Interviewer: The target is a nuclear transport factor 2 family protein from Vibrio.

Target sequence: MMLSINKYVIAAALSLITMSAHANTAPSCNNEQVCKFGMAAEDAFFEGWATGDWDMFRDMLKKDDLIFQFPDGPFKGRALGKEGYNNINLWIDHHIEMKNRIHESVRNQRFGIDDWYYFADEAKGHFYGKDYVGSHMIGFRFENDKIVEYREYVGDLTDWK

Starting minibinder: MSEVEKFKEIYEEVKEQYEEKGSISEAELDDLINKARIALSKEYYMIPDDDDEENVERKEEIDEKVAKLKKLNVDLPDLTPDEVFDAIKEIL

Co-folded model of the target and the binder:
């Protein structure tokens, strides 16, 4: 009985490790520094989604000087400066409080061009008590090592109907 | 208890503390406005995402309240604490 339980636990752990190891493509870069900062921000972003600990990602946001552009819902719009910084932090706080998570993301397109780092993903998670599946394109614009613009696009056929 | 009803309890506690102390900072007022916005955002995402007219109208009402609270965040430096408390109560 104990050996059978341990066998299933080991197999589940190995499956999770294998899935994580195959997830993402290497970024295409014309600016090595922006790609370095962008990959670090992407890691912090998905750590926030995976665990609810967004502290590393928040630390990369330029305080009171950030453009937040979001496509839908109560956080929709383009907000600048102090307002933009407030809005992205409220958006993060909302997802923490709702215990919304992304536990799988495959980044099939990743690139750093000039001061922008972009990725597109297919993601799976748990939002508002339900299974979630979504496709996104997200951009971070950098000044030095700080994010000064967050931009998100959601490709959804319902938007053009 | 709805998220807005839970927020109203927080609102009353903060208002009572302000009335007892005689002062409240701009940062504390901004935080209160932000808590109202979070309460509304939670209610928004609990409404079914469908074409039912009642659900659409509820989302639109929340959008209007959120827009007013966003403006309140921006206007905050030009308002007294009493004006901010009154605005939050009227919006919700």
């Amino acid at each position: 009985m104990m050996l059978s339980i341990n066998k299933y636990v080991i197999a589940a752990a190995l499956s999770l490790i294998t899935m994580s190891a195959h997830a993402n493509t290497a970024p295409s870069c014309n600016n090595e520094q922006v790609c370095k900062f962008g990959m670090a921000a992407e890691d912090a972003f998905f750590e926030g989604w995976a665990t609810g600990d967004w502290d590393m990602f928040r630390d990369m946001l330029k305080k009171d000087d950030l453009i937040f552009q979001f496509p839908d819902g109560p956080f929709k719009g383009r907000a600048l400066g102090k307002e933009g910084y407030n809005n992205i932090n409220l958006w993060i706080d909302h997802h923490i409080e709702m215990k919304n998570r992304i536990h799988e993301s495959v980044r099939n397109q990743r690139f750093g061009i000039d001061d922008w780092y972009y990725f597109a993903d297919e993601a799976k998670g748990h939002f508002y008590g339900k299974d979630y599946v979504g496709s996104h394109m997200i951009g971070f614009r950098f000044e030095n090592d700080k994010i000064v613009e967050y931009r998100e696009y959601v490709g959804d056929l319902t938007d053009w109907k | 208890m709805s998220e807005v009803e839970k927020f109203k309890e927080i609102y009353e506690e903060v208002k009572e503390q302000y009335e007892e102390k005689g002062s409240i900072s701009e940062a504390e007022l901004d935080d209160l406005i932000n808590k109202a916005r979070i309460a509304l955002s939670k209610e928004y995402y609990m409404i079914p995402d469908d074409d039912d007219e009642e659900n659409v109208e509820r989302k639109e009402e929340i959008d209007e309240k959120v827009a007013k609270l966003k403006k309140l965040n921006v206007d905050l430096p030009d308002l007294t604490p009493d004006e901010v408390f009154d605005a939050i109560k009227e919006i919700l």

Designer: Every structure and every effect on binding here is computed, not measured.

Interviewer: The first step is Y45N, in the binder's second helix. What happens?

Designer: Predicted binding is much weaker. Y45 rests against the target's P74, H94 and Y128, and with asparagine the model cannot place the binder reliably. A small polar amide probably cannot replace a broad ring among those cyclic side chains. The starting design remains the parent, the best design so far, on which the next step builds.

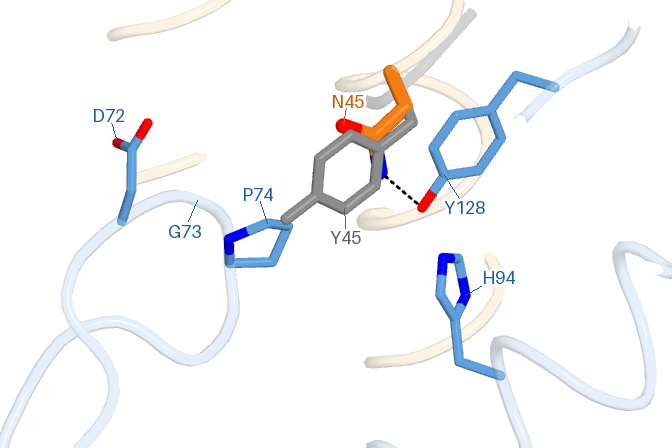
Y45N near target residues P74, H94 and Y128, with the old side chain gray, the new one orange and the target's residues blue. These views use one predicted model apiece and draw its polar contacts as dashes; only those that persist from model to model count as bonds in the text.

Interviewer: What about I38L and S41A in helix 2, with D63E in helix 3?

Designer: Together they are expected to help, and all three enter the parent. L38 keeps isoleucine's contact with target L90 and also reaches H94. A41 gives up serine's hydrogen bond to H94 but stays against P74 and F75, a nonpolar patch that plausibly suits a methyl group. D63 had no consistent partner, while E63 comes near the target's similarly charged D72, and binder K70 loses its hydrogen bond to the P74 backbone. Improved packing may outweigh those costs, but no single substitution can take the credit.

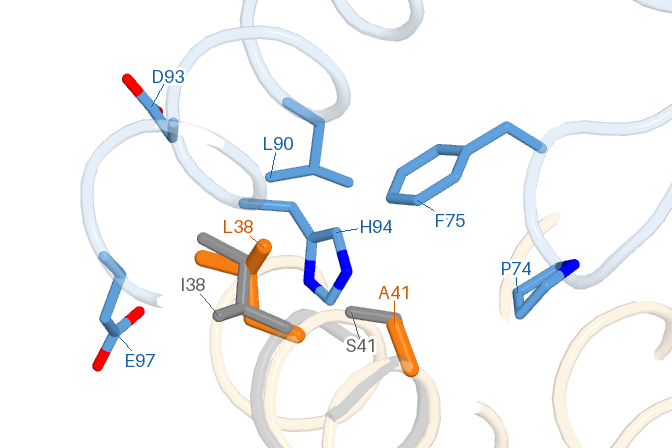
S41A and I38L beside target residues P74, F75, L90 and H94.

Interviewer: Next come L38W, A41I and, in a binder loop, D49S.

Designer: That combination is expected to hurt badly, so it is dropped. In the parent, L38 meets target L90 and H94, A41 meets P74 and F75, and D49 only grazes D159 and K161. The variant has no dependable bound arrangement. Larger side chains at 38 and 41 could crowd the helix off the target, though the loop change may matter too.

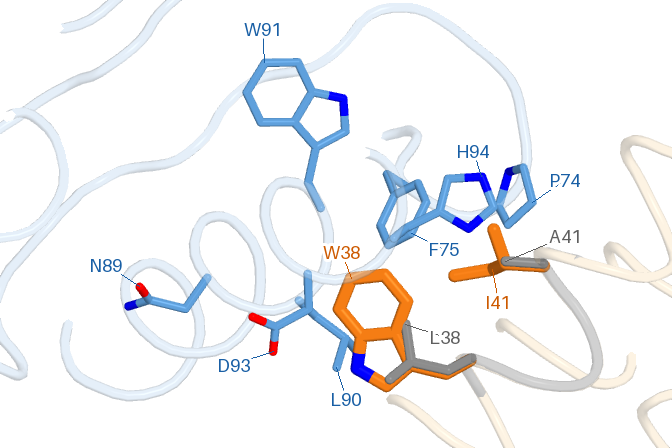
L38W and A41I overlaid on the parent's pose, near target P74, F75, L90 and H94.

Interviewer: And D49Q by itself?

Designer: Predicted binding is far weaker, and the parent stands. The model loses track of where the binder sits, which such marginal contact with target D159 and K161 does not explain. The aspartate might support the binder's own loop, but that is a guess.

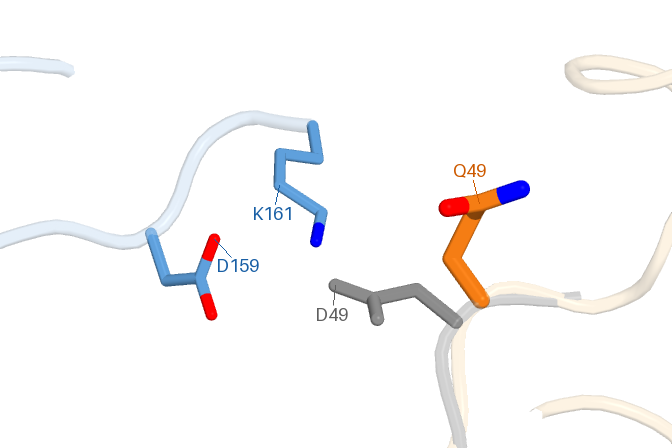
D49Q overlaid on the parent's pose, with target D159 and K161.

Interviewer: How do L38F, Y44M and N73M fare together?

Designer: They leave predicted binding much weaker and are discarded. Binder L38 lies against target L90 and H94, Y44 covers G73 and P74, and N73, in helix 3, just brushes N86. No trustworthy complex emerges with the replacements. Phenylalanine may be too bulky at 38, or flexible methionine may cover the target loop less well than a flat ring. This step cannot separate the causes.

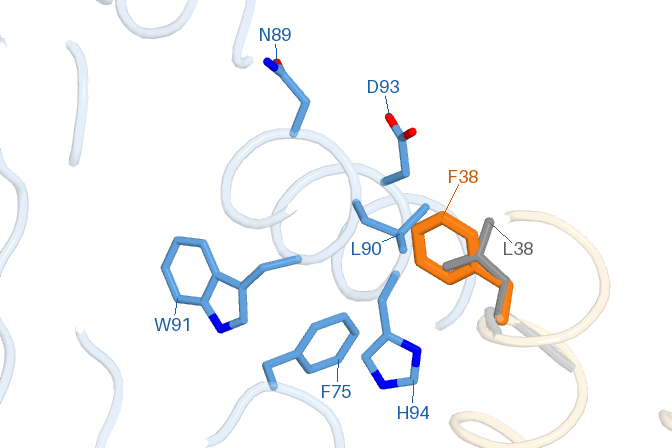
L38F superimposed on the parent's pose, near target L90, D93 and H94.

Interviewer: What does Y45L do?

Designer: It is expected to hurt severely, so tyrosine stays. The ring's contacts with target P74, H94 and Y128 give way to an uncertain placement of the whole binder. Since leucine is hydrophobic, that property alone seems insufficient here. Its branched side chain lacks the reach and flat face of an aromatic ring.

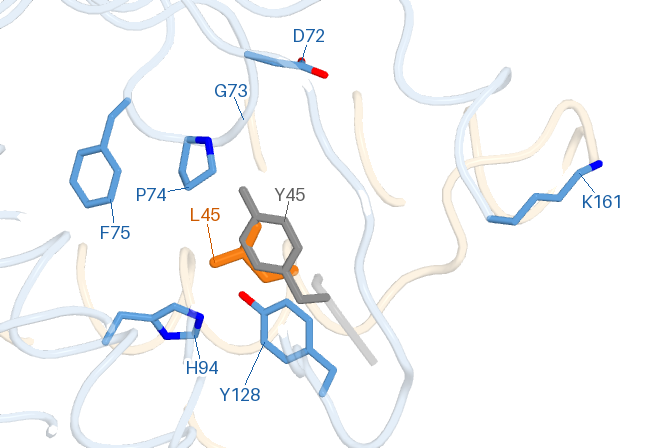
Y45L among target residues P74, F75, H94 and Y128.

Interviewer: Suppose R37Y, K42L and Y45I go in at once.

Designer: Much weaker binding is predicted, and none is kept. The trio removes R37's hydrogen bond to target N87, K42's salt bridge to E97 and the ring at 45, and the model finds no convincing fit. Any of these losses could be responsible, although isoleucine plausibly shares leucine's shortcomings at 45.

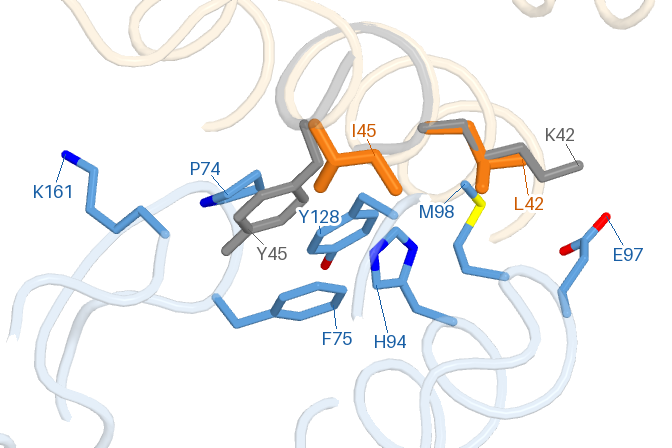
Y45I and K42L overlaid on the parent's pose, near target P74, H94, E97, M98 and Y128.

Interviewer: And A41K and K42Q, with V66S in helix 3?

Designer: These are also expected to hurt greatly, leaving the parent unchanged. A41 and V66 both touch target P74, while K42 lies along E97 and M98. The variant's position is too uncertain to read contacts from. A long, charged lysine and a polar serine probably suit the proline's nonpolar surface poorly, and glutamine cannot form the salt bridge, but their shares are unknown.

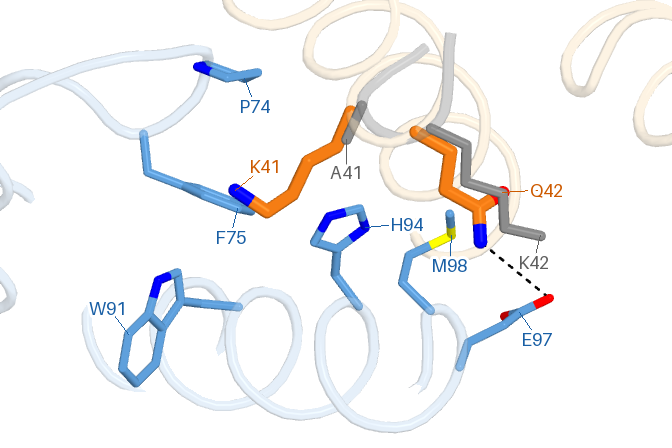
K42Q and A41K with target P74, F75, E97 and M98.

Interviewer: What comes of Y45F?

Designer: Predicted binding is stronger, and F45 joins the parent. Phenylalanine touches the same target residues as tyrosine: P74, H94 and Y128. Set beside asparagine and leucine, it suggests that the aromatic ring is what counts. The unchanged partners do not explain the gain, though shedding the hydroxyl may avoid the cost of partly burying a polar group.

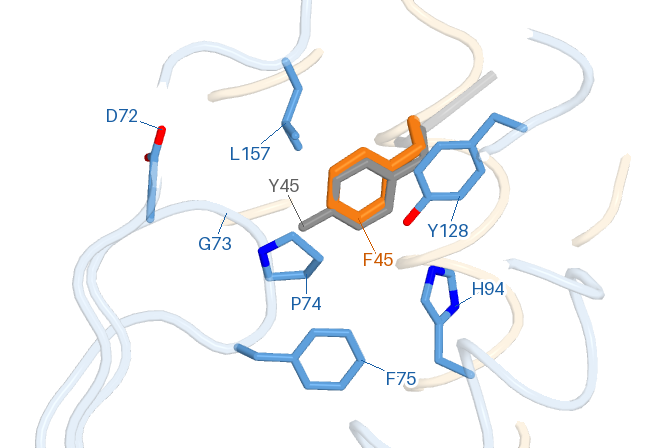
Y45F beside target residues P74, H94 and Y128.

Interviewer: How about R37L alone?

Designer: It makes predicted binding far weaker, so arginine is retained. Binder R37 hydrogen bonds to target N87 and leans on L90, whereas the leucine variant cannot be positioned with any certainty. Leucine offers a hydrocarbon surface but no hydrogen bond donor in its side chain, so arginine's long reach and polar tip probably matter.

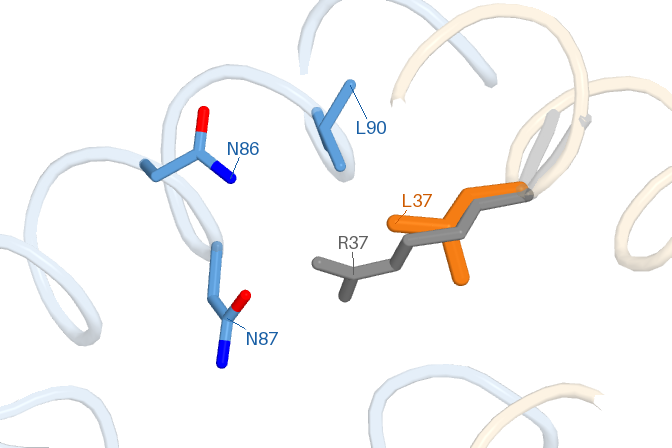
R37L laid over the parent's pose, with target N86, N87 and L90.

Interviewer: What is the effect of K42H?

Designer: Predicted binding is about the same, and the parent keeps lysine. Histidine loses the salt bridge to target E97 but hydrogen bonds to both E97 and H94. It still rests against E97 and M98, and now H94 too. The new interactions seem to offset the old one, so a salt bridge looks optional here.

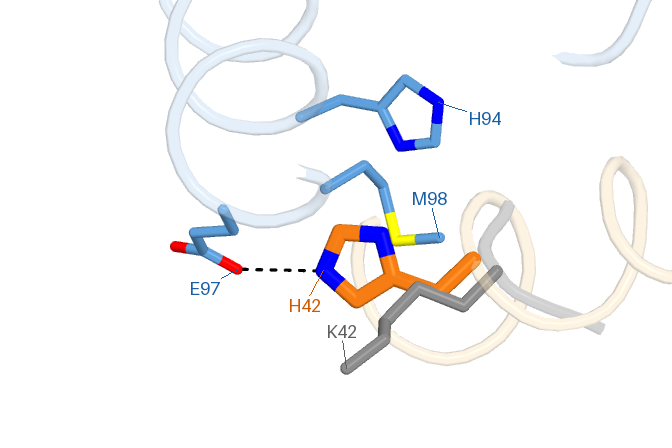
K42H next to target residues H94, E97 and M98.

Interviewer: Take L38Q, A41L and Y44F as a set.

Designer: The set is expected to hurt considerably and is not carried forward. In the current parent's model, L38 contacts target L90, D93 and H94, A41 nestles against P74, F75 and H94, and Y44 lies over G73 and P74. The variant yields no credible complex. Glutamine makes a hydrophobic contact polar, and leucine may overfill alanine's space. Whether Y44 needs its hydroxyl remains open.

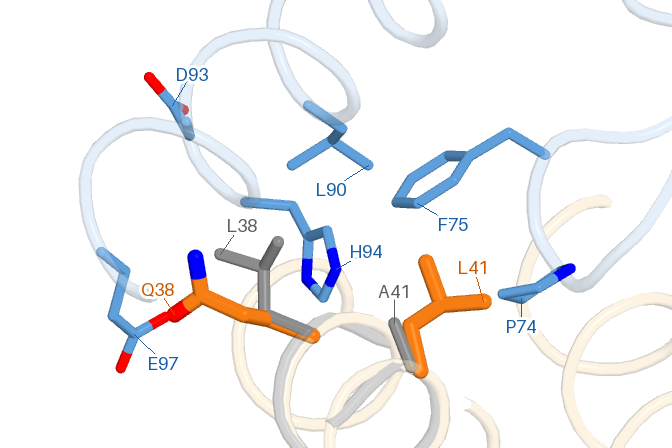
A41L and L38Q overlaid on the parent's pose, near target P74, F75, L90 and H94.

Interviewer: E63D restores a starting residue. What does that do?

Designer: Predicted binding becomes much weaker, so glutamate stays. Although close to target D72, E63 forms a salt bridge with K76 in this parent's model. With aspartate, the binder's placement is unresolved. A side chain one carbon shorter may fail to reach K76. That is an incomplete explanation, because the starting design has a modelled interface with D63, so the effect may depend on the other substitutions.

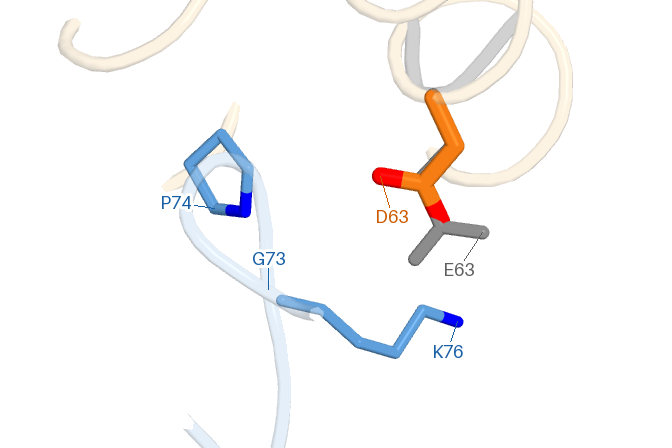
E63D superimposed on the parent's pose, with target G73, P74 and K76.

Interviewer: What about N34Q, F45R and V74A?

Designer: The prediction is for far weaker binding, and all three are set aside. Binder N34 hydrogen bonds to target N86 and touches L90, F45 fills the site by P74, H94 and Y128, and binder V74, in helix 3, meets E83. No reliable arrangement survives the changes. Trading the ring for charged arginine is a likely cause, given the other results at 45, but the longer amide and smaller alanine could contribute.

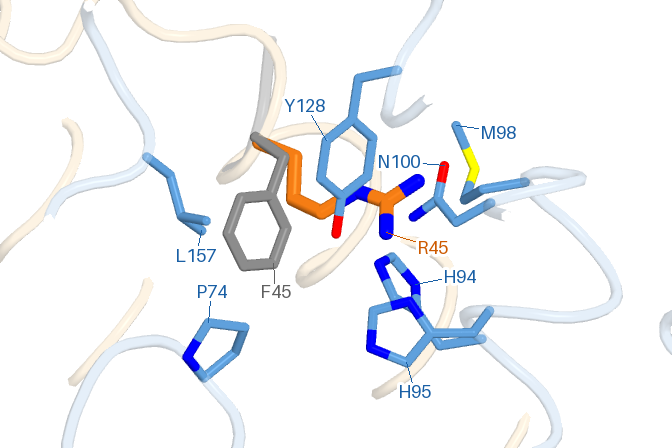
F45R overlaid on the parent's pose, near target P74, H94, M98 and Y128.

Interviewer: And N34Y, A41L and V74N together?

Designer: They are expected to hurt a great deal, so the parent holds. They alter the contacts of N34 with target N86 and L90, A41 with P74, F75 and H94, and V74 with E83, and the model cannot settle on a fit. Every variant with a large residue at 41 has fared poorly, which suggests a tight space, though each carried other substitutions.

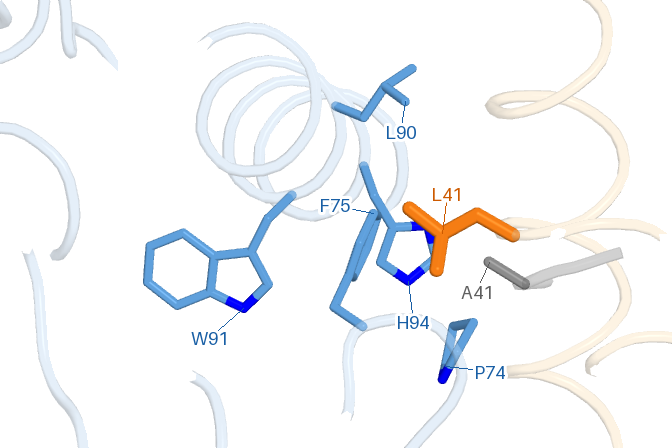
A41L among target residues P74, F75, L90 and H94.

Interviewer: What happens with D30N, in helix 2?

Designer: This substitution is expected to help, and it becomes part of the parent. D30 makes only slight contact with target N86, whereas N30 hydrogen bonds to it. Asparagine is nearly the same size as aspartate but is neutral and can donate as well as accept a hydrogen bond, which probably makes it a better partner for the target's amide.

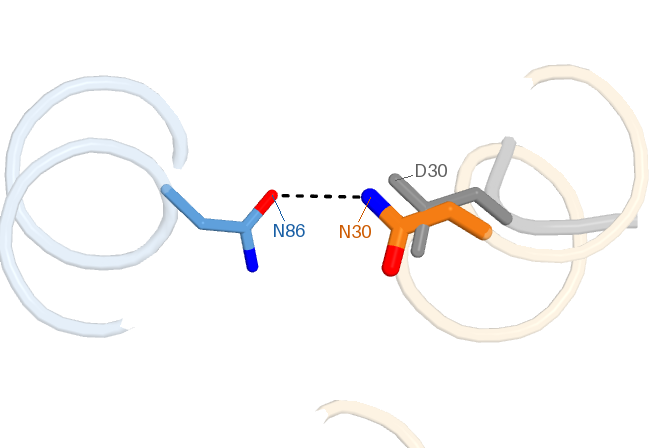
D30N beside target residue N86.

Interviewer: And N34L, one helical turn along?

Designer: Predicted binding is much weaker, so asparagine is kept. N34 both hydrogen bonds to target N86 and touches L90, and with leucine the bound position becomes doubtful. Leucine is similar in size and might suit L90, but its side chain cannot hydrogen bond, which points to the N86 interaction as the important one.

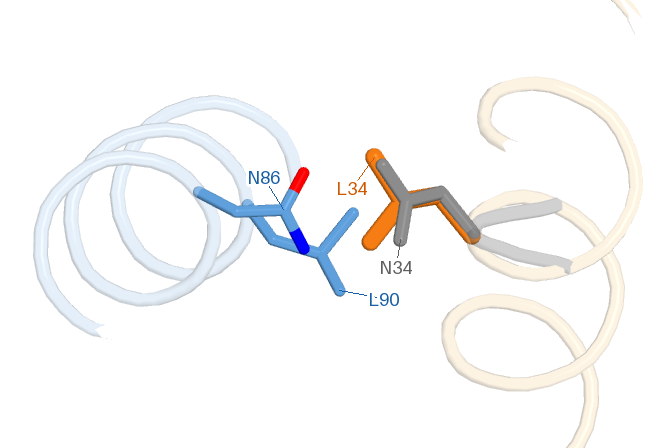
N34L laid over the parent's pose, with target N86 and L90.

Interviewer: Which design is best overall?

Designer: The one carrying D30N, I38L, S41A, Y45F and D63E. Its predicted binding is much stronger than the starting design's, and its interface is modelled with confidence.

Final sequence: MSEVEKFKEIYEEVKEQYEEKGSISEAELNDLINKARLALAKEYFMIPDDDDEENVERKEEIEEKVAKLKKLNVDLPDLTPDEVFDAIKEIL

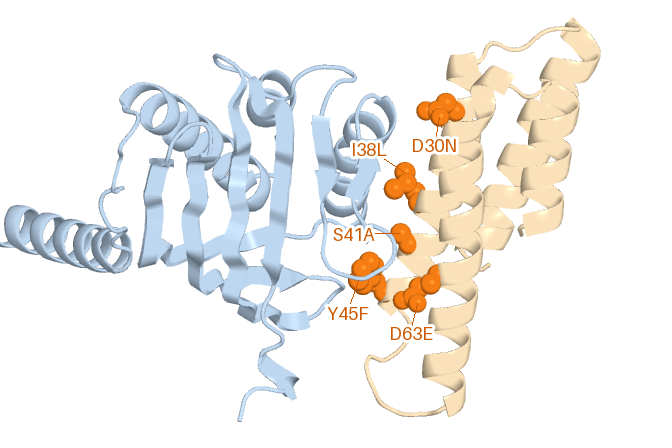
The final complex, with the target pale blue, the binder pale orange and the side chains that differ from the start as orange spheres.

Interviewer: What does this target want from a binder?

Designer: The predictions favor a helix that pairs polar groups with the target's asparagines and lays closely fitted nonpolar groups around P74, L90 and H94. On the polar side, they favor asparagine at binder positions 30 and 34 for target N86, and arginine at 37 for N87. Position 42 does about equally well with lysine or histidine facing E97.

For packing, the clearest preference is an aromatic ring at 45, with phenylalanine ahead of tyrosine. Leucine at 38 and a small residue at 41 also look suitable, though that evidence comes from combined substitutions. Binder Y44 and V66 flank target P74, K70 hydrogen bonds to the K76 backbone, and V74 meets E83. Glutamate is favored over aspartate at 63, although its salt bridge to K76 does not appear in the final model.

The predictions argue against removing the ring at 45, putting leucine at 34 or 37 and, more tentatively, adding bulk at 38 or 41. They also favor leaving D49 alone, even though it hardly meets the target.